# A minibinder on the strands of a Cellvibrio MSP domain

The binder covers a patch of β-strands and adjoining loops on an MSP domain-containing protein from Cellvibrio. Small and hydrophobic side chains make up much of this surface, with polar and charged ones among them. The binder, 74 residues long, meets it with a helix, strands and loops. All structures here are computed, and every verdict on binding rests on a prediction rather than a measurement.

Target sequence: MEGTNTAVVGIALDKTGMPKETVREVVLFPGQRVVFAGPDEFVIVFKNKKTPSRKIENPSVNGVVVINVPVGIIEQPAFTEEFRKNNALRFEYAIRANGKELDPPMIIKRN

Starting binder: MSDRIEKYKLRRPENGGHYVVVEIEYDPKNNGLSLTISDSEFGQYQSFETDDEEMAEAMIESMRKAAEVLLKEQ

Predicted structure:
């Protein structure tokens, strides 16, 4: 695939210091990556020990977090039943910044 | 802050023709901040609304940061 294989999500703090993102939910395909860009310090934390990548906690580096979705994720034993049942995988995560937290979902679908 | 449109064109130097466009329109009189991310082959759309000028500026800066990451990796 010669187009962009990267999704982009912006993060900013609102008036109360609460993190907000540019999407209500992140939708990705296997083999894609997502770039979260926001304030200098924030953390992307996957919940329930269920992560699309190898890390549960993903602290920013210079206001950026990159999450890579394995190309074979829907064939992994841990996820095959969920994908068969729902035609999608769902990963709950938190954006933690300024001592506050936003809890959106990340959805993996077949392209 | 008045109406404005900012566009960022992200290219993959090795591909020459493929790019990502990030369009940012800020209009405090109507719907606030509107953000469009599109790919020359795969359209994507994001819409983010805020009447908070400081948040709009912060989000624009975040998107500039993301664009710079993509350009460096090209």
């Amino acid at each position: 695939m010669e187009g962009t294989n990267t999704a982009v999500v912006g993060i900013a703090l609102d008036k109360t210091g609460m993190p907000k993102e540019t999407v209500r939910e992140v939708v990705l395909f296997p083999g894609q990556r997502v770039v979260f860009a926001g304030p200098d310090e924030f953390v992307i934390v996957f919940k329930n020990k269920k992560t699309p990548s190898r890390k549960i906690e993903n602290p920013s580096v210079n206001g950026v977090v990159v999450i890579n979705v394995p190309v074979g994720i829907i064939e992994q034993p841990a996820f095959t039943e969920e994908f068969r049942k729902n035609n999608a995988l769902r990963f709950e995560y938190a954006i933690r910044a300024n001592g506050k937290e936003l809890d959106p979902p990340m959805i993996i679908k077949r392209n | 802050m008045s109406d404005r449109i900012e566009k960022y064109k992200l290219r993959r130097p090795e591909n020459g023709g493929h790019y990502v466009v990030v369009e940012i329109e800020y209009d405090p009189k109507n719907n606030g901040l509107s953000l469009t991310i599109s790919d020359s082959e795969f359209g994507q759309y994001q819409s983010f609304e805020t009447d908070d000028e400081e948040m709009a500026e912060a989000m624009i800066e975040s998107m500039r940061k993301a664009a710079e990451v993509l350009l460096k990796e090209q």

Each mutant is made from, and compared with, the best design so far, called the parent sequence.

## The helix, the early loops and strand 2

What does S62->E do in the binder's helix? Predicted affinity decreases sharply, and the parent sequence stays. The binder's S62 hydrogen-bonds to the backbone of target I11, whereas the mutant cannot be placed on the target with confidence. Its contacts are therefore unknown, but a long, charged glutamate is plausibly a poor substitute for a small hydroxyl so close to the target's main chain.

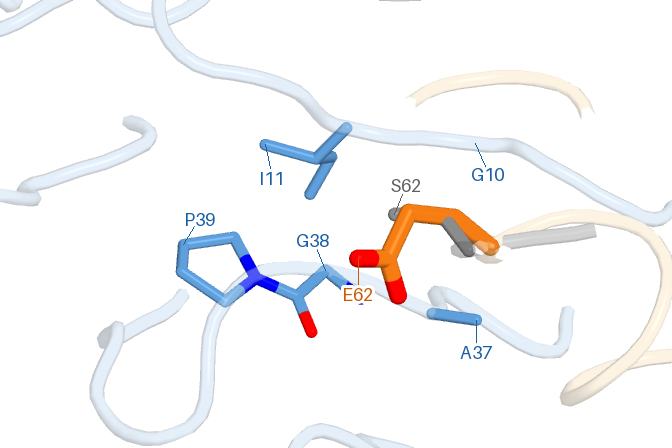
S62->E near target G10, I11, A37, G38 and P39, with the old side chain gray, the new one orange and the target's residues blue. Dashes in these pictures mark polar contacts in a single prediction; the description keeps to bonds found in a majority of the models.

How does R12->Y, in a binder loop, compare? It comes out about level in the prediction and is not kept. Neither arginine nor tyrosine holds a steady contact with the target, which may be why trading a charge for a ring matters so little. The binder's F42 moves from target G3 to N5 with no evident benefit.

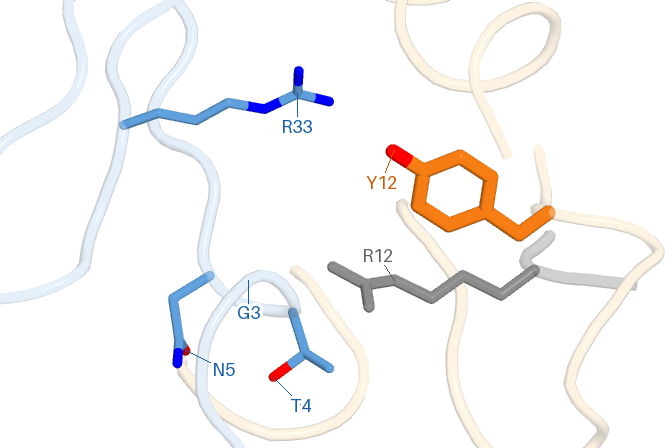
R12->Y with target G3, T4, N5 and R33.

What follows from V20->K in the binder's strand 2? Predicted affinity is essentially unchanged, so the valine remains. It has no lasting target contact, while the longer lysine reaches target T6, lying against it and hydrogen-bonding to its backbone. The binder's F42 also shifts from target G3 to F29. A new hydrogen bond need not be a net gain, perhaps because a flexible lysine gives up freedom and water to form it.

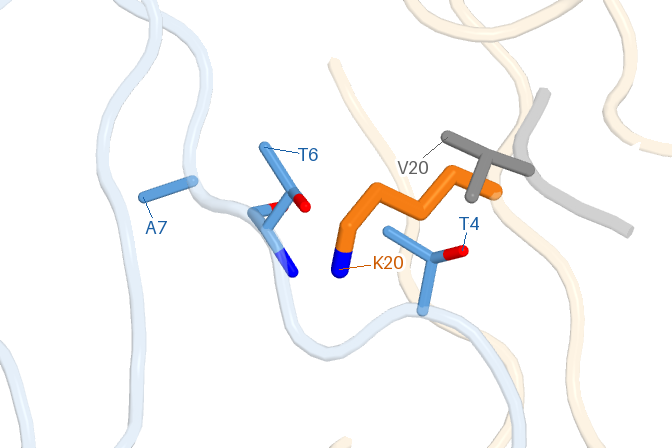
V20->K with target T4, T6 and A7.

Does the loop mutation H18->R matter? It is expected neither to help nor to hurt, and is set aside. Neither side chain engages the target consistently, so the added positive charge has no apparent partner.

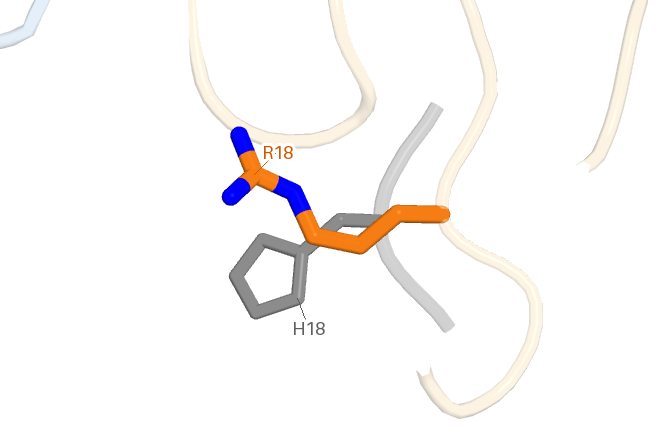
H18->R, with the old binder laid onto the new pose and no target residue close enough to be drawn.

## Strands 3 and 4

What happens with I37->V in the binder's strand 3? The prediction hardly moves, and the parent sequence is retained. Isoleucine rests against target V8, which valine, one carbon shorter, only grazes. Meanwhile the binder's Q44 gains contact with target A7, and its F42 moves from target G3 to N5. Either the contact with V8 contributes little or these shifts make up for it.

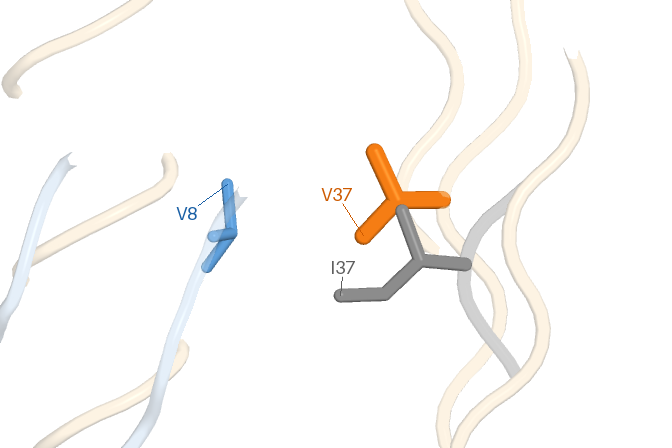
I37->V beside target V8.

How does F48->T fare in strand 4? It comes out behind in the prediction and is dropped. The binder's phenylalanine lies across target K20, E21 and T22, whose carbon portions can support a ring even though the residues are polar. Threonine keeps no steady contact. The loss of this broad cover is the likely cost, and a new contact between binder Y45 and target M1 does not repay it.

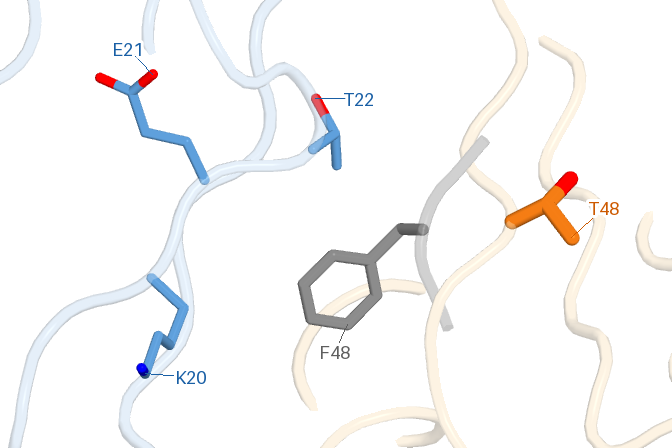
F48->T with target K20, E21 and T22.

## The helix face and its neighbors

What is the effect of K65->E in the helix? Predicted affinity decreases, so the lysine stays. The binder's K65 forms a salt bridge with target D40 and a hydrogen bond to the backbone of target G38. Glutamate makes neither and only brushes target A37, G38 and G63. A loop offering a carboxylate and backbone oxygens suits a positive hydrogen-bond donor, and an acid is probably repelled.

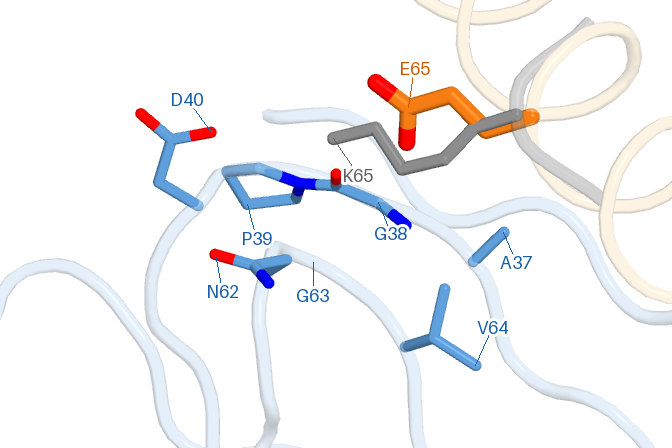
K65->E with target A37, G38, D40 and G63 among the surrounding residues.

And M63->F, in the same helix? Predicted affinity increases greatly, and this mutant becomes the parent sequence. The binder's methionine contacts target V8, whereas phenylalanine settles against target G10 and T22. Glycine has no side chain, so it likely leaves a shallow space where a flat ring can lie close to the strand.

The neighbors adjust too. Binder Y45 now meets target V8, and binder Q46 lies against V8 and T22 instead of V23. Binder I37 loosens from target V8, and binder F48 leaves target K20. The gain may reflect this rearrangement as well as the ring itself.

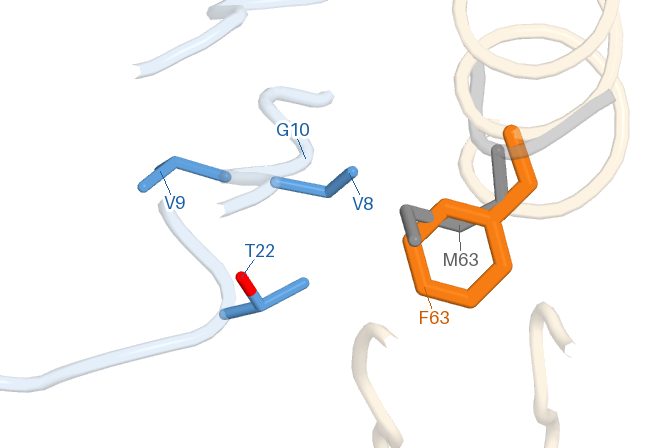
M63->F with target V8, V9, G10 and T22.

With F63 in place, what does the helix mutation M55->L bring? It is expected to hurt and is not adopted. The binder's methionine reaches target D14 and K20, while the shorter, branched leucine touches A12 and D14. Binder Y45 and Q46 also lose their packing against target V8, although binder I37 and Q44 gain contacts there. Methionine's reach and flexibility may fit this end of the patch better.

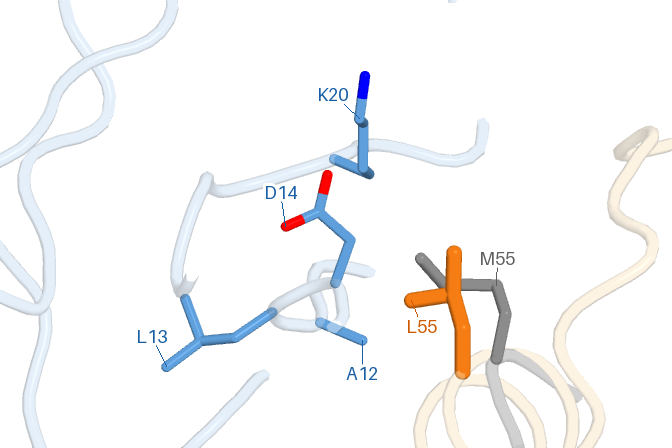
M55->L with target A12, L13, D14 and K20.

Back in strand 3, does I37->L make a difference? Predicted affinity stays much the same, and isoleucine is kept. Leucine restores firm contact with target V8, which isoleucine now only skims, but binder F63 loses its contact with target G10. Together with the valine mutant, this suggests a position tolerant of different aliphatic shapes.

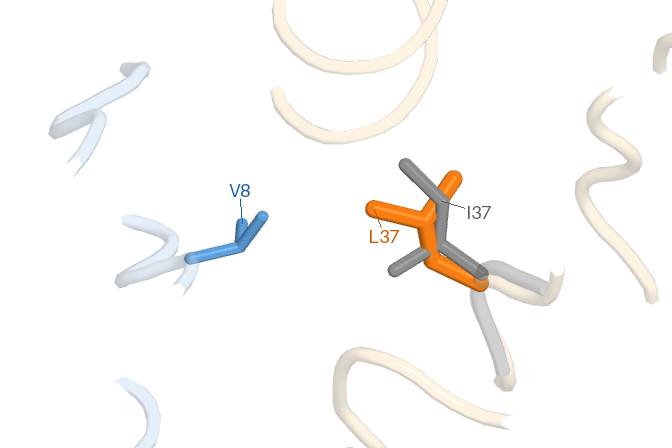
I37->L beside target V8.

Where does A66->Y, in the helix, leave the design? The mutant falls behind in the prediction, so alanine remains. The binder's A66 sits lightly over target V8, V35 and A37, and tyrosine presses against both valines. Yet binder Y45 loses target V8, and binder Q46 no longer nestles against V8 and T22. Despite new contacts from binder Q44 and M55, the bulky ring may crowd an arrangement that already fits.

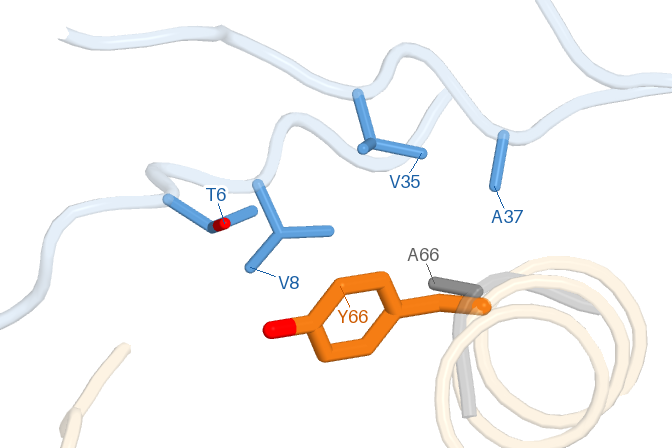
A66->Y with target T6, V8, V35 and A37.

What comes of E73->D, just past the helix? Predicted affinity drops, and the mutation is discarded. Both acids form a salt bridge with target R33, but only the longer glutamate also lies along the arginine. Binder Y45 and Q46 again lose packing against target V8, while a few contacts appear elsewhere. Charge alone seems insufficient: the extra methylene may let the pair form without shifting the binder.

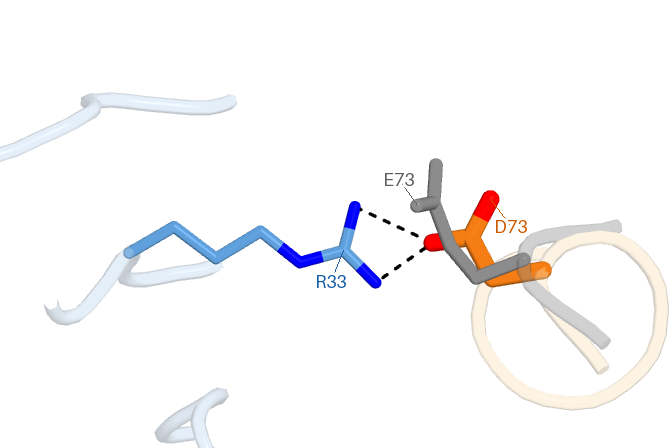
E73->D beside target R33.

## Strand 4, the loop before it and the middle of the helix

How does F48->Y compare with the parent sequence? The two are about even in the prediction, and phenylalanine stays. Either ring rests on target T22, and the small gains by binder F42 and M55 bring no clear advantage. Set beside the threonine mutant, this suggests that the ring matters and an added hydroxyl does not.

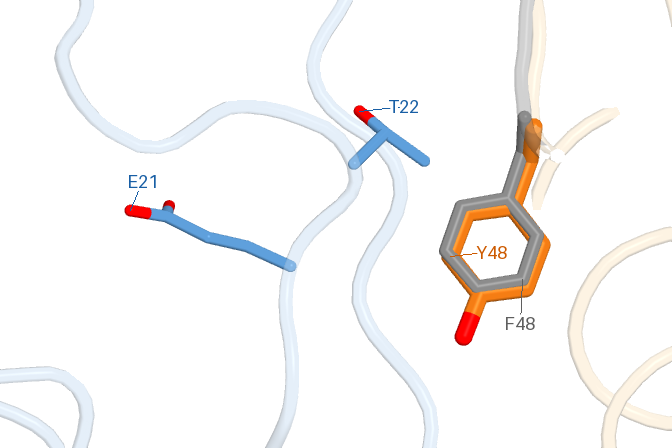
F48->Y with target E21 and T22.

What about F42->H, in the binder loop before strand 4? Predicted affinity holds roughly steady, and the mutation is not carried forward. Phenylalanine contacts target M1, G3 and T4, while histidine only glances off E2 and G3. Binder F42 changes partners from mutant to mutant, so its hold on the target's possibly mobile N-terminus probably counts for little.

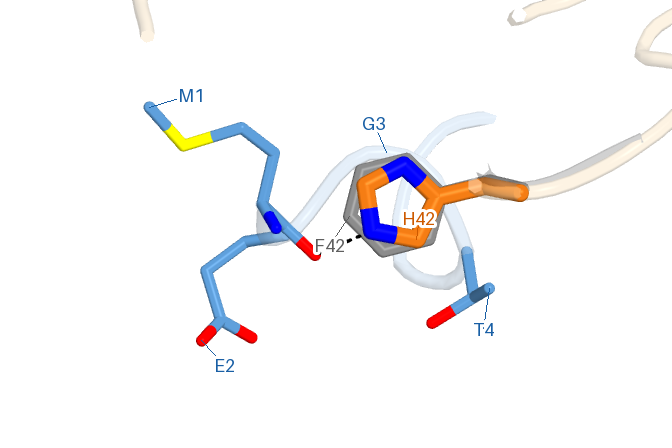
F42->H with target M1, E2, G3 and T4.

What does E41->Y do in the same loop? It is expected to help, and the mutant becomes the new parent sequence. Neither glutamate nor tyrosine makes steady contact with the target, so the contacts do not explain the gain. An effect on the loop's shape or the binder's charge is possible, but speculative.

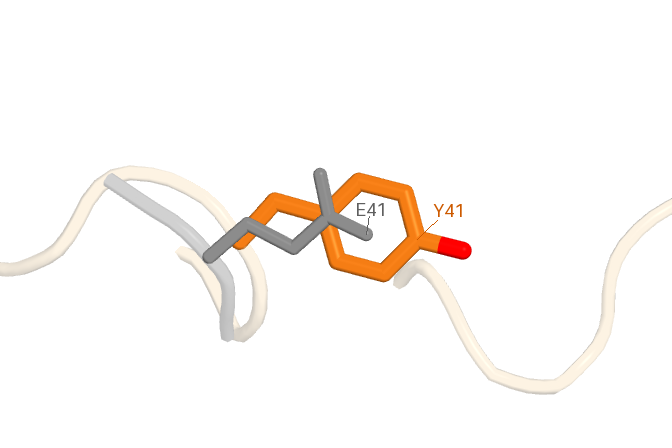
E41->Y, with no target residue close enough to be drawn.

Returning to the helix, how does S62->A fare? It comes out far behind in the prediction, and serine is retained. Alanine touches target A37 but cannot replace the serine's hydrogen bond to the backbone of target I11. Binder Y45 and Q46 lose packing against target V8 as binder I37, F63 and A66 move onto it. Since both a smaller and a larger replacement cost so much, the precisely placed hydroxyl appears to be what matters.

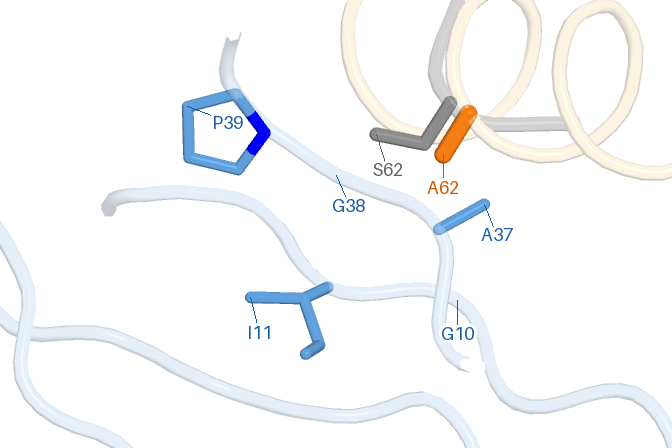
S62->A with target G10, I11, A37, G38 and P39.

## The interface as a whole

The best design carries E41->Y + M63->F. It is far ahead of the starting binder in predicted affinity, and its interface is modelled with confidence.

Final binder: MSDRIEKYKLRRPENGGHYVVVEIEYDPKNNGLSLTISDSYFGQYQSFETDDEEMAEAMIESFRKAAEVLLKEQ

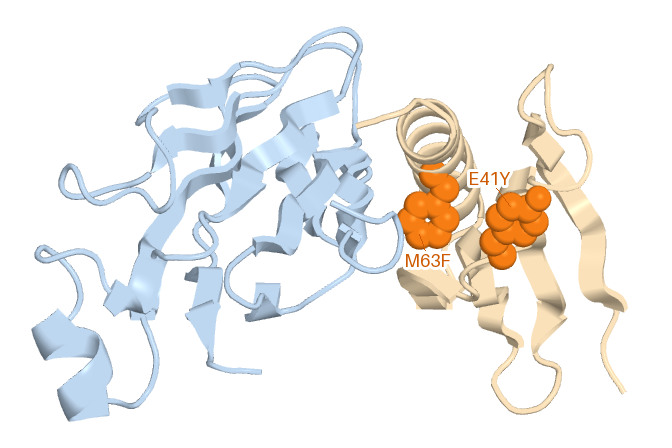
The final complex, with the target pale blue, the binder pale orange and the side chains of E41->Y + M63->F as orange spheres.

The predictions favor a binder whose helix follows the target strand from V8 to A12. They call for serine at binder position 62 to bond with the backbone of target I11, phenylalanine at 63 over target G10 and T22, and lysine at 65 facing target G38 and D40. Binder Q46, M59, V69 and L70 add hydrogen bonds or hydrophobic contact, though no mutant tests them directly.

Around this center, the predictions prefer an aromatic ring at binder position 48, methionine at 55 and a small residue at 66. Glutamate is favored over aspartate at 73, although its contact with target R33 is not a steady feature of the final model, and tyrosine at 41 helps for reasons unseen. Binder positions 12, 18, 20, 37 and 42 tolerate the substitutions tried. The changes to avoid are losing the hydroxyl at 62, placing an acid at 65, adding a bulky ring at 66 and shortening the side chains at 48, 55 or 73.